The target is a DUF2513 domain-containing protein from Eubacteriales.

Target sequence: MENNSLKNNELISGISILAVLKYAYTMEISKCLLIEPLLSYTRVLQVLKRTNSNIKSIENLIIKESIVFANFSSRYQDKLLLSVNSIILFEKLGLIKINDGKVQFTGEKFNFSNPTLGGKAKDRIAAAKRLADILMKGDASELYLSLRVEI

The site is largely helical, bordered by strand and loop residues, and mixes hydrophobic and polar side chains. The starting design is a 92-residue minibinder that cannot be placed reliably on the target.

Starting sequence: MLLDKLELKADILGYLLEFYIKRGGKDTEKIVKKKEKLFKQIIEEAGTVSDEKIEEILKVVRKEIYAVVDGKKTPKEAREAIKETVKTVLEN

Co-folded model of the target and the binder:
Amino acid sequence: MENNSLKNNELISGISILAVLKYAYTMEISKCLLIEPLLSYTRVLQVLKRTNSNIKSIENLIIKESIVFANFSSRYQDKLLLSVNSIILFEKLGLIKINDGKVQFTGEKFNFSNPTLGGKAKDRIAAAKRLADILMKGDASELYLSLRVEI
Amino acid sequence: MLLDKLELKADILGYLLEFYIKRGGKDTEKIVKKKEKLFKQIIEEAGTVSDEKIEEILKVVRKEIYAVVDGKKTPKEAREAIKETVKTVLEN
């Protein structure tokens, strides 16, 4: 049975994190945990993967897609376990490394252009540069405040 | 295998706890309950650890979270204590 469009949710989430880190190189764990919930919204994913998007900050993204962000804190909590497990998987694969509260891109080879990657993975890879740019701009506390993540 | 995976989860949880306390910092009991629940879910997903062993580990996790929140331990010290407990419980 072909499994290219079905969940391997940890793999797709891990690819999302890895693709963002390819551009950011290092990122606080707290910021990495925002990647999956953000990209899990189809509307957010579509906005971020478009090359002509003018989204430059998390605030711009929230304003543009305000309806989906009304429940972001709940989505963050719902995806938290998946995000943690994805980081662990990719750390065990040697693709990322956890050091002093940050996740670091190791440079170990991963073929982002592999044609056997499913469409979901390809969409996440296409969104990664703009998401990395957005996440690198603010500090983690400001991002969490803007996204209204409850502790 | 299982031990290594749980030790890595304990590291991630410790860093997250530090972040949440620094930035959320209002309701210690709510923070403790939420983070204990997350750790429990992670342990239960890790496999066939008995309910008794899970409860033993969670008692230590709760104690260490309170110790960090109360300023009696650093997050690093708590992470090491949790990892040692996981190791001890799972090796028996």
């Amino acid at each position: 049975m072909e499994n290219n469009s079905l969940k391997n949710n940890e793999l797709i989430s891990g690819i999302s994190i890895l693709a963002v880190l390819k551009y950011a190189y290092t990122m606080e764990i707290s910021k990495c945990l925002l990647i999956e919930p953000l990209l899990s919204y189809t509307r957010v994913l579509q906005v971020l993967k478009r090359t002509n998007s003018n989204i430059k900050s998390i605030e711009n993204l929230i304003i543009k897609e305000s309806i989906v962000f009304a429940n972001f804190s709940s989505r963050y909590q719902d995806k938290l376990l998946l995000s943690v497990n994805s980081i662990i998987l990719f750390e065990k694969l040697g693709l990322i490394k956890i050091n002093d509260g940050k996740v670091q891109f190791t440079g170990e080879k991963f073929n982002f252009s592999n044609p056997t990657l499913g469409g979901k993975a390809k969409d996440r890879i296409a969104a990664a540069k703009r998401l990395a740019d957005i996440l690198m701009k603010g500090d983690a506390s400001e991002l969490y405040l803007s996204l209204r993540v409850e502790i | 295998m299982l031990l290594d995976k749980l030790e890595l989860k304990a590291d991630i949880l410790g860093y997250l706890l530090e972040f949440y306390i620094k930035r959320g910092g209002k309701d210690t009991e709510k923070i403790v309950k939420k983070k204990e629940k997350l750790f429990k879910q992670i342990i239960e997903e890790a496999g066939t650890v008995s309910d008794e062993k899970i409860e033993e580990i969670l008692k230590v996790v709760r104690k260490e979270i309170y110790a960090v929140v109360d300023g009696k331990k650093t997050p690093k010290e708590a992470r090491e204590a949790i990892k040692e407990t996981v190791k001890t419980v799972l090796e028996n």

All structures and changes in binding described here are computed, and none has been checked by experiment.

## Mutant 1

With Asp11Tyr and Leu16Gln, both in binder helix 1, predicted binding is improved. The binder now adopts a defined position, with its Tyr11 against target Ile29, Asp100 and Gly101, while its Gln16 only grazes target Tyr76 and Ile151. Replacing an acid near target Asp100 with an aromatic ring plausibly helps, but neither mutation is tested alone. This mutant becomes the current lead.

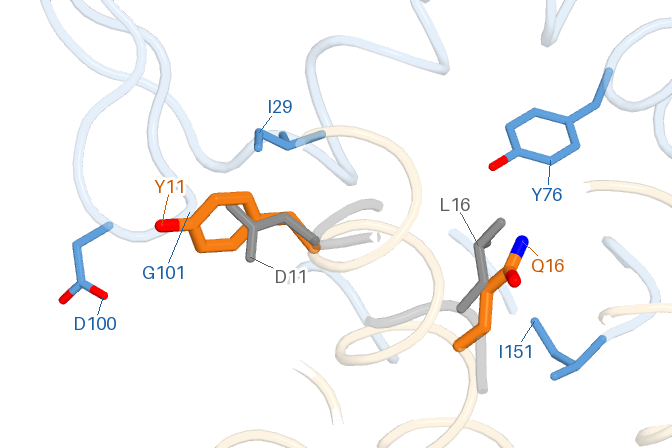
Asp11Tyr and Leu16Gln, with the old binder laid onto the new pose, old side chains in gray, new ones in orange, and target Ile29, Tyr76, Asp100, Gly101 and Ile151 in blue. Dashes in these pictures mark polar contacts in a single prediction; a bond that most other predictions lack is treated as absent in the text.

## Mutant 2

The mutant carrying Ile12His in helix 1 and Lys34Phe in helix 2 is predicted to bind far worse. In the current lead, Ile12 rests on target Leu33 and Lys34 on target Ile151. The mutant has no reliable placement, so the two effects cannot be separated.

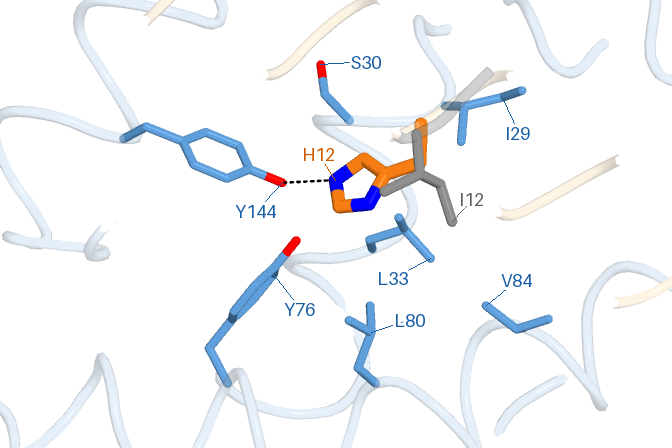
Ile12His near target Ile29, Ser30, Leu33 and Tyr76.

## Mutant 3

Arg23Ile, in helix 1, greatly reduces predicted binding. Binder Arg23 hydrogen-bonds to the backbone of target Val149 and lies against Ile151, the target's last residue. With isoleucine, the binding mode becomes uncertain, which suggests that this end of the target suits a long, positively charged side chain.

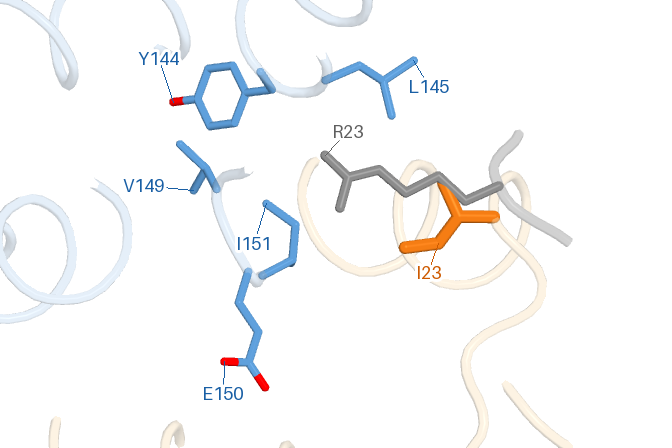
Arg23Ile beside target Leu145, Val149, Glu150 and Ile151.

## Mutant 4

Predicted binding is sharply reduced by Leu8Phe, Arg23Asp and Lys34Arg together, and no dependable complex emerges. The current lead's Leu8 sits among target Ile29, Val84, Ile87, Ile88 and Ile98, where a ring may be too bulky. Asp23 reverses the binder's charge near the target's C-terminus, while Arg34 conserves it beside target Ile151. The individual effects are unresolved.

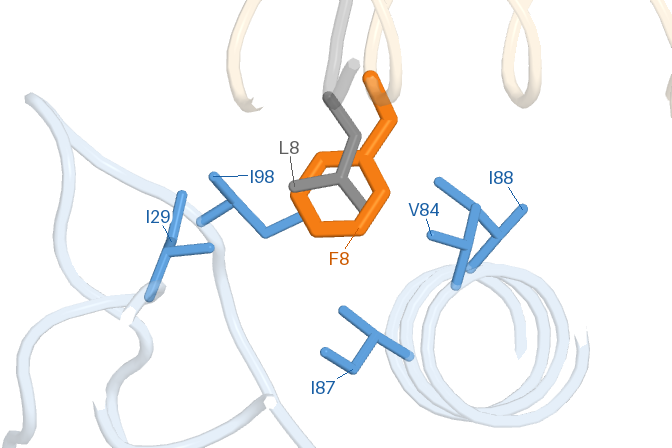
Leu8Phe among target Ile29, Val84, Ile87, Ile88 and Ile98.

## Mutant 5

With Ile12His alone, the binder is predicted to bind far worse. Hydrophobic contact with target Leu33 gives way to an uncertain placement. In this background, the polar ring appears to be a poor substitute for isoleucine.

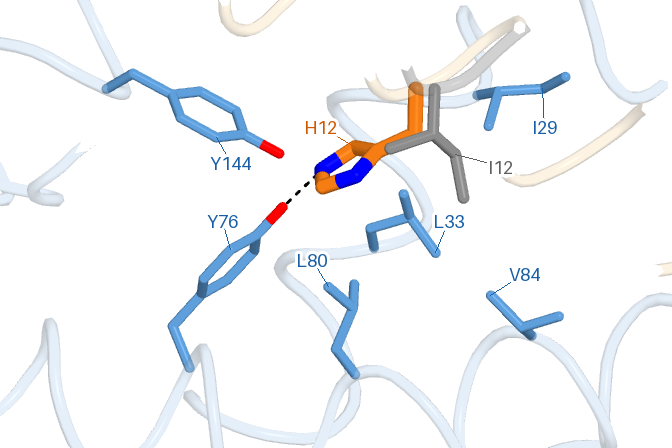
Ile12His near target Leu33, Tyr76, Leu80 and Tyr144.

## Mutant 6

Pairing Ile12His with Tyr15Glu greatly improves predicted binding. Binder His12 keeps the contact with target Leu33 and hydrogen-bonds to target Tyr76. One turn along, Tyr15 lay against target Ile29 and Ser30, whereas Glu15 hydrogen-bonds to that serine's backbone and side chain. Elsewhere, binder Lys34 gains a salt bridge to target Glu150, and binder Gln16 and Leu38 settle against target Ile151 and Leu80, respectively.

Since Ile12His alone is harmful, Tyr15Glu evidently rescues it, perhaps because removing the large ring lets the histidine seat. Both mutations enter the current lead.

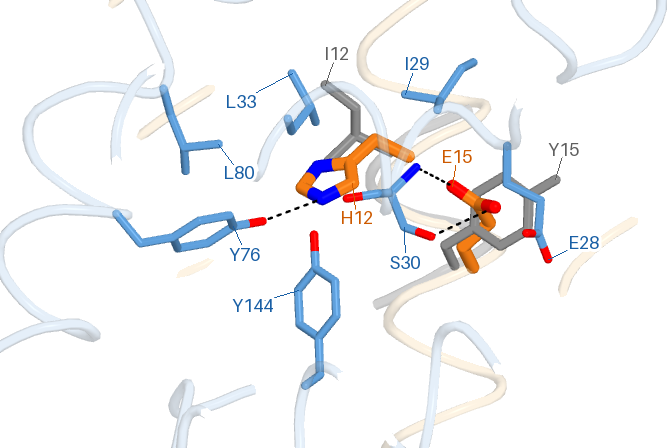
Ile12His and Tyr15Glu with target Ile29, Ser30, Leu33 and Tyr76.

## Mutant 7

Lys5Leu, Tyr11Arg and Ile31Thr leave predicted binding much reduced. In the current lead, Lys5 lies along target Val84, Asn85 and Ile88 and hydrogen-bonds to the asparagine. Binder Tyr11 covers target Ile29, Asp100 and Gly101, and binder Ile31 meets target Ile151. With all three replaced, the complex is poorly defined, and no single mutation can be blamed.

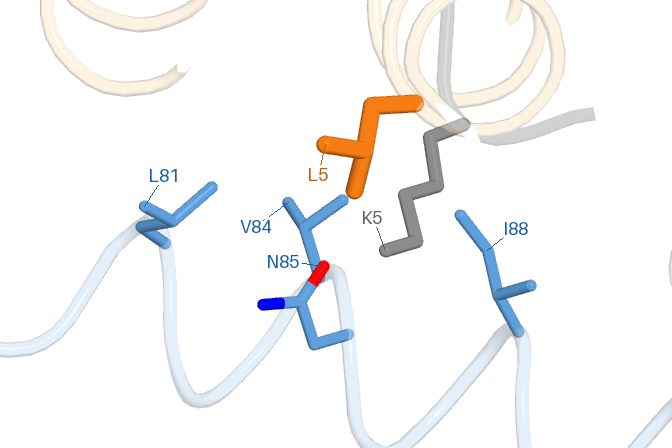
Lys5Leu beside target Leu81, Val84, Asn85 and Ile88.

## Mutant 8

Predicted binding is essentially unchanged by Glu15Ala and Phe19Trp, so the current lead stays. Binder Ala15 loses the hydrogen bonds to target Ser30, while Trp19 covers the same target residues as the phenylalanine: Ser30, Ala140, Ser141, Tyr144 and Ile151.

Binder His12 gains a hydrogen bond to target Ser30 and contact with target Tyr144. This may offset the losses, which include binder Arg23's bond to target Val149 and some packing by binder Leu8 and Gln16.

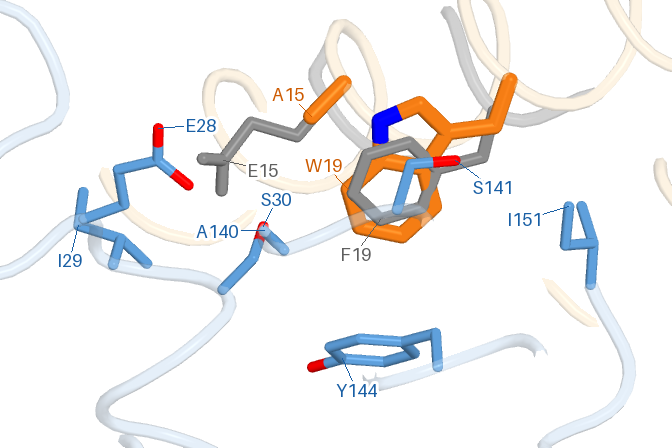
Glu15Ala and Phe19Trp with target Ser30, Ala140, Ser141, Tyr144 and Ile151.

## Mutant 9

Gln16Ile with Arg23Asn is predicted to bind far worse, with no trustworthy placement. Both original residues touch target Ile151, and the arginine also reaches target Leu145 and the Val149 backbone. Asparagine may be too short, consistent with the earlier replacements of binder Arg23, although Gln16Ile could contribute.

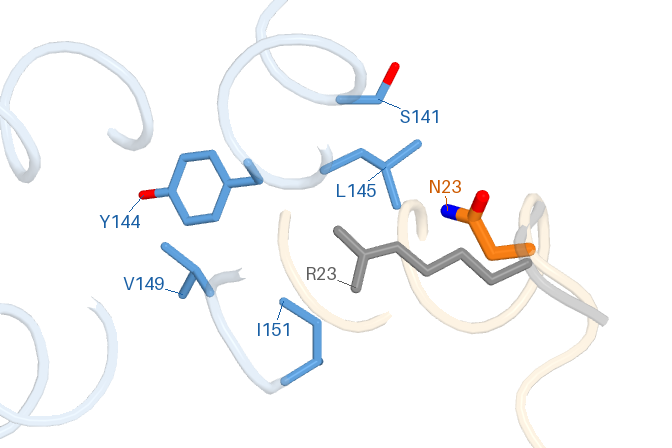
Arg23Asn near target Tyr144, Leu145, Val149 and Ile151.

## Mutant 10

Phe19Met, in helix 1, improves predicted binding. Methionine retains contact with target Ala140, Ser141, Tyr144 and Ile151 but leaves target Ser30, which binder His12 now touches. A flexible chain may fit this surface better than a ring, even though binder Leu8 and Gln16 lose contact with target Val84 and Ile151, respectively. The mutation is carried forward.

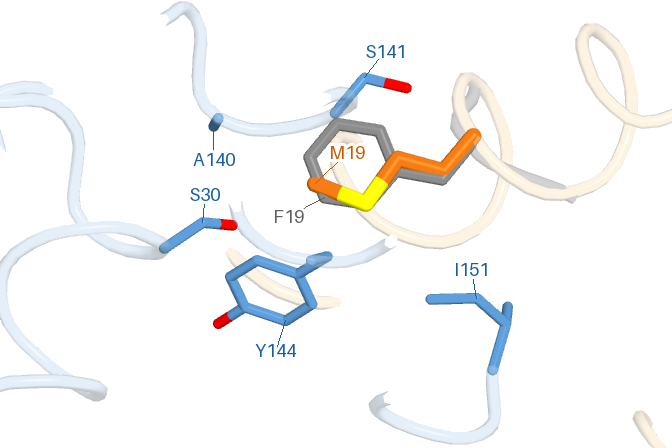
Phe19Met with target Ser30, Ala140, Ser141, Tyr144 and Ile151.

## Mutant 11

With Gly14Ile in helix 1 and Ile43Met in helix 2, predicted binding is greatly reduced. Neither position contacts the target consistently, before or after. Binder Arg79 loses its salt bridge to target Asp100, while binder Leu8 and Leu38 gain some packing. These shifts do not clearly explain the loss, which might instead reflect disturbed packing within the binder.

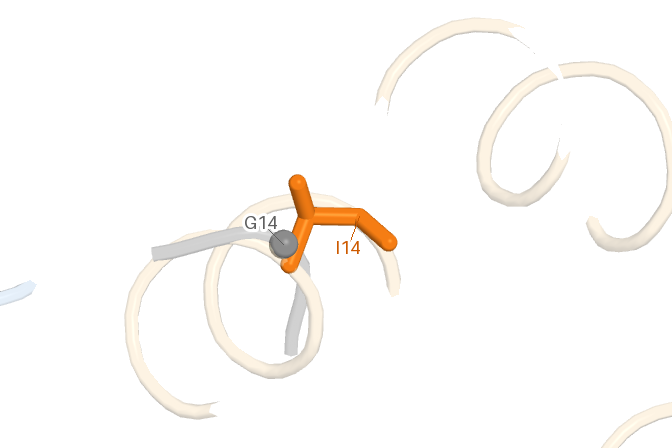
Gly14Ile, with no target residue close enough to be drawn.

## Mutant 12

The combination of Lys34Phe, Glu45Gln and Glu84Lys is predicted to bind worse. Binder Lys34 forms a salt bridge with target Glu150 and hydrogen-bonds to the backbone there and at Ile151, whereas phenylalanine only brushes the glutamate. Binder Glu45 contacts target Leu81 and hydrogen-bonds to target Asn85, which glutamine scarcely reaches. Binder position 84 makes no lasting contact, so the weakened interactions along helix 2 are the likelier cause.

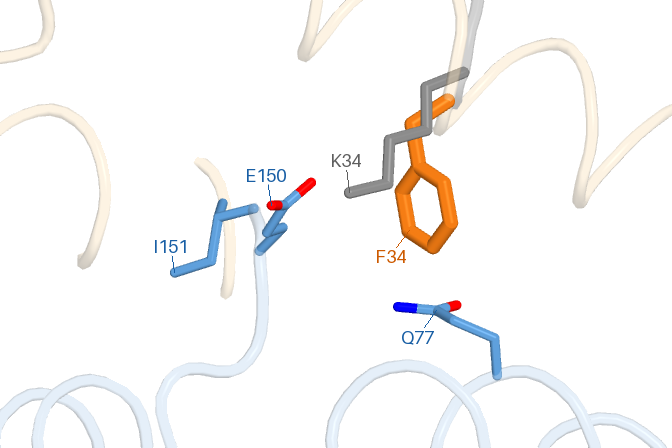
Lys34Phe near target Gln77, Glu150 and Ile151.

## Mutant 13

Lys34Phe with Arg79Leu strongly reduces predicted binding. Binder Phe34 lies against target Gln77 and gives up the lysine's bonds to the target's C-terminus. In helix 4, Leu79 cannot keep the salt bridge to target Asp100. Losing both charge pairs may outweigh the new packing, which includes binder Ile31 on target Ile151.

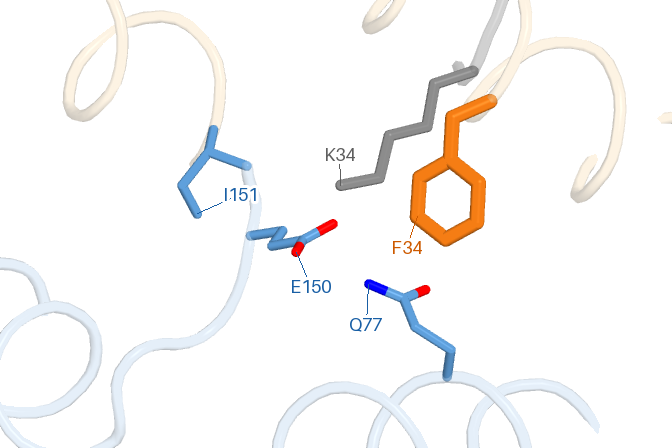
Lys34Phe with target Gln77, Glu150 and Ile151.

## Mutant 14

With Ile31Phe, Lys34Phe and Pro75Leu, the design is predicted to bind better. Binder Phe31 rests on target Ile151, which the isoleucine only skimmed, and Phe34 trades the lysine's polar bonds for contact with target Gln77 and Ile151. Binder position 75, in helix 4, has no persistent target contact either way. Binder Glu15 gains a hydrogen bond to the backbone of target Ile29, while binder Arg79 loses its salt bridge.

The neighboring rings may work together around target Ile151, although an indirect effect of Pro75Leu remains possible. All three mutations join the current lead.

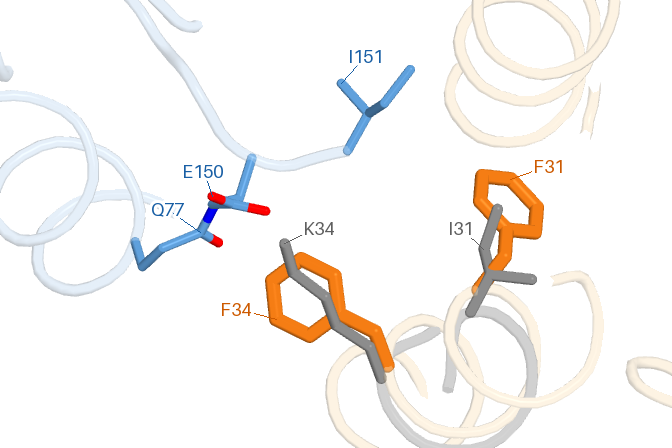
Ile31Phe and Lys34Phe with target Gln77, Glu150 and Ile151.

## Mutant 15

Asp4Glu, early in helix 1, leaves predicted binding about the same. Either acid touches target Ile88 and forms a salt bridge with target Lys92, so the extra length seems to add little. The current lead keeps Asp4.

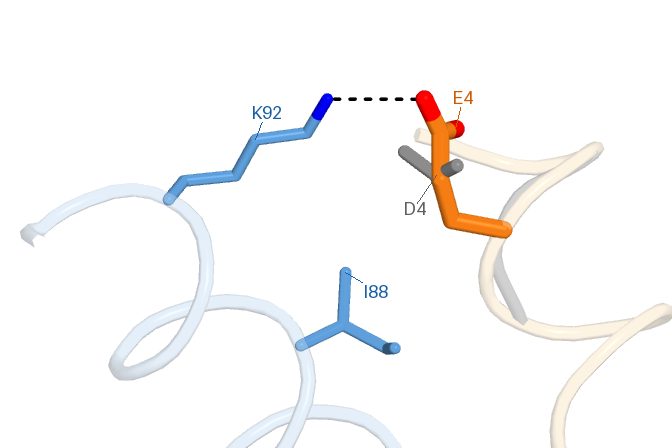
Asp4Glu beside target Ile88 and Lys92.

## Mutant 16

After Glu45Gln and Ala46Asp in helix 2, predicted binding is effectively unchanged. Here glutamine preserves both the contact with target Leu81 and the hydrogen bond to target Asn85, suggesting that the charge is dispensable. Binder position 46 has no stable target contact in either form. Neither mutation is retained.

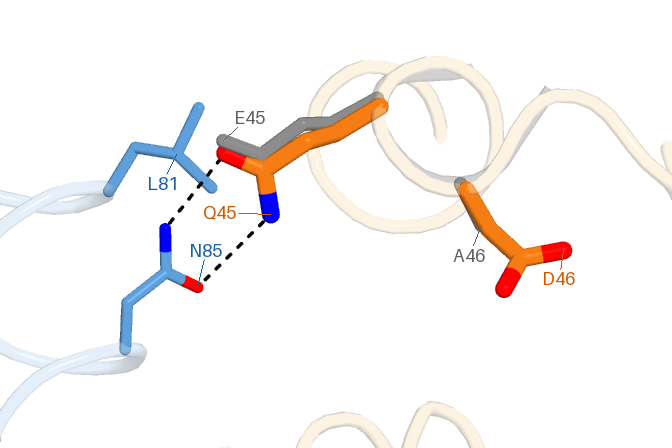
Glu45Gln and Ala46Asp with target Leu81 and Asn85.

## Final design

Mutant 14 is the best overall, with a confidently modelled interface and predicted binding far better than at the start. It carries Asp11Tyr, Ile12His, Tyr15Glu, Leu16Gln, Phe19Met, Ile31Phe, Lys34Phe and Pro75Leu.

Final sequence: MLLDKLELKAYHLGEQLEMYIKRGGKDTEKFVKFKEKLFKQIIEEAGTVSDEKIEEILKVVRKEIYAVVDGKKTLKEAREAIKETVKTVLEN

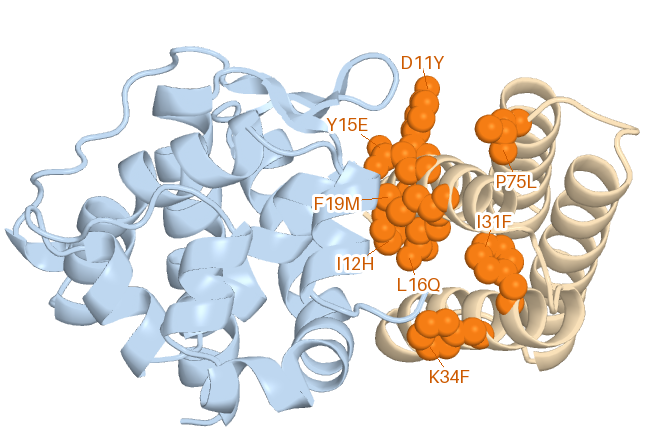
The final complex, with the target in pale blue, the binder in pale orange and side chains that differ from the start as orange spheres.

## What the target wants

The predictions favor an interface carried mainly by binder helix 1. Its early turns offer an acid at position 4 to target Lys92, Lys5 to target Asn85, Leu8 to the hydrophobic cluster around target Ile87, and Tyr11 to target Ile29 and the nearby loop. Binder His12 reaches target Tyr76 and is favored alongside glutamate at position 15, where alanine is also tolerated in combination with Trp19. Further along, the predictions prefer a flexible, hydrophobic Met19 and a long, basic Arg23.

On helix 2, they favor Phe31 and Phe34 together against target Ile151, a pairing seen only with Leu75. Hydrophobic binder residues at 38 and 42 cover target Leu80 and Leu81, and a hydrogen-bonding side chain at 45 meets target Asn85.

The clearest things to avoid in the binder are replacing Arg23 and introducing His12 while Tyr15 remains. Phe34 without Phe31, a ring at position 8, the joint replacement of Lys5, Tyr11 and Ile31, and Gly14Ile with Ile43Met also accompany reduced predicted binding, though that evidence comes only from combined mutations.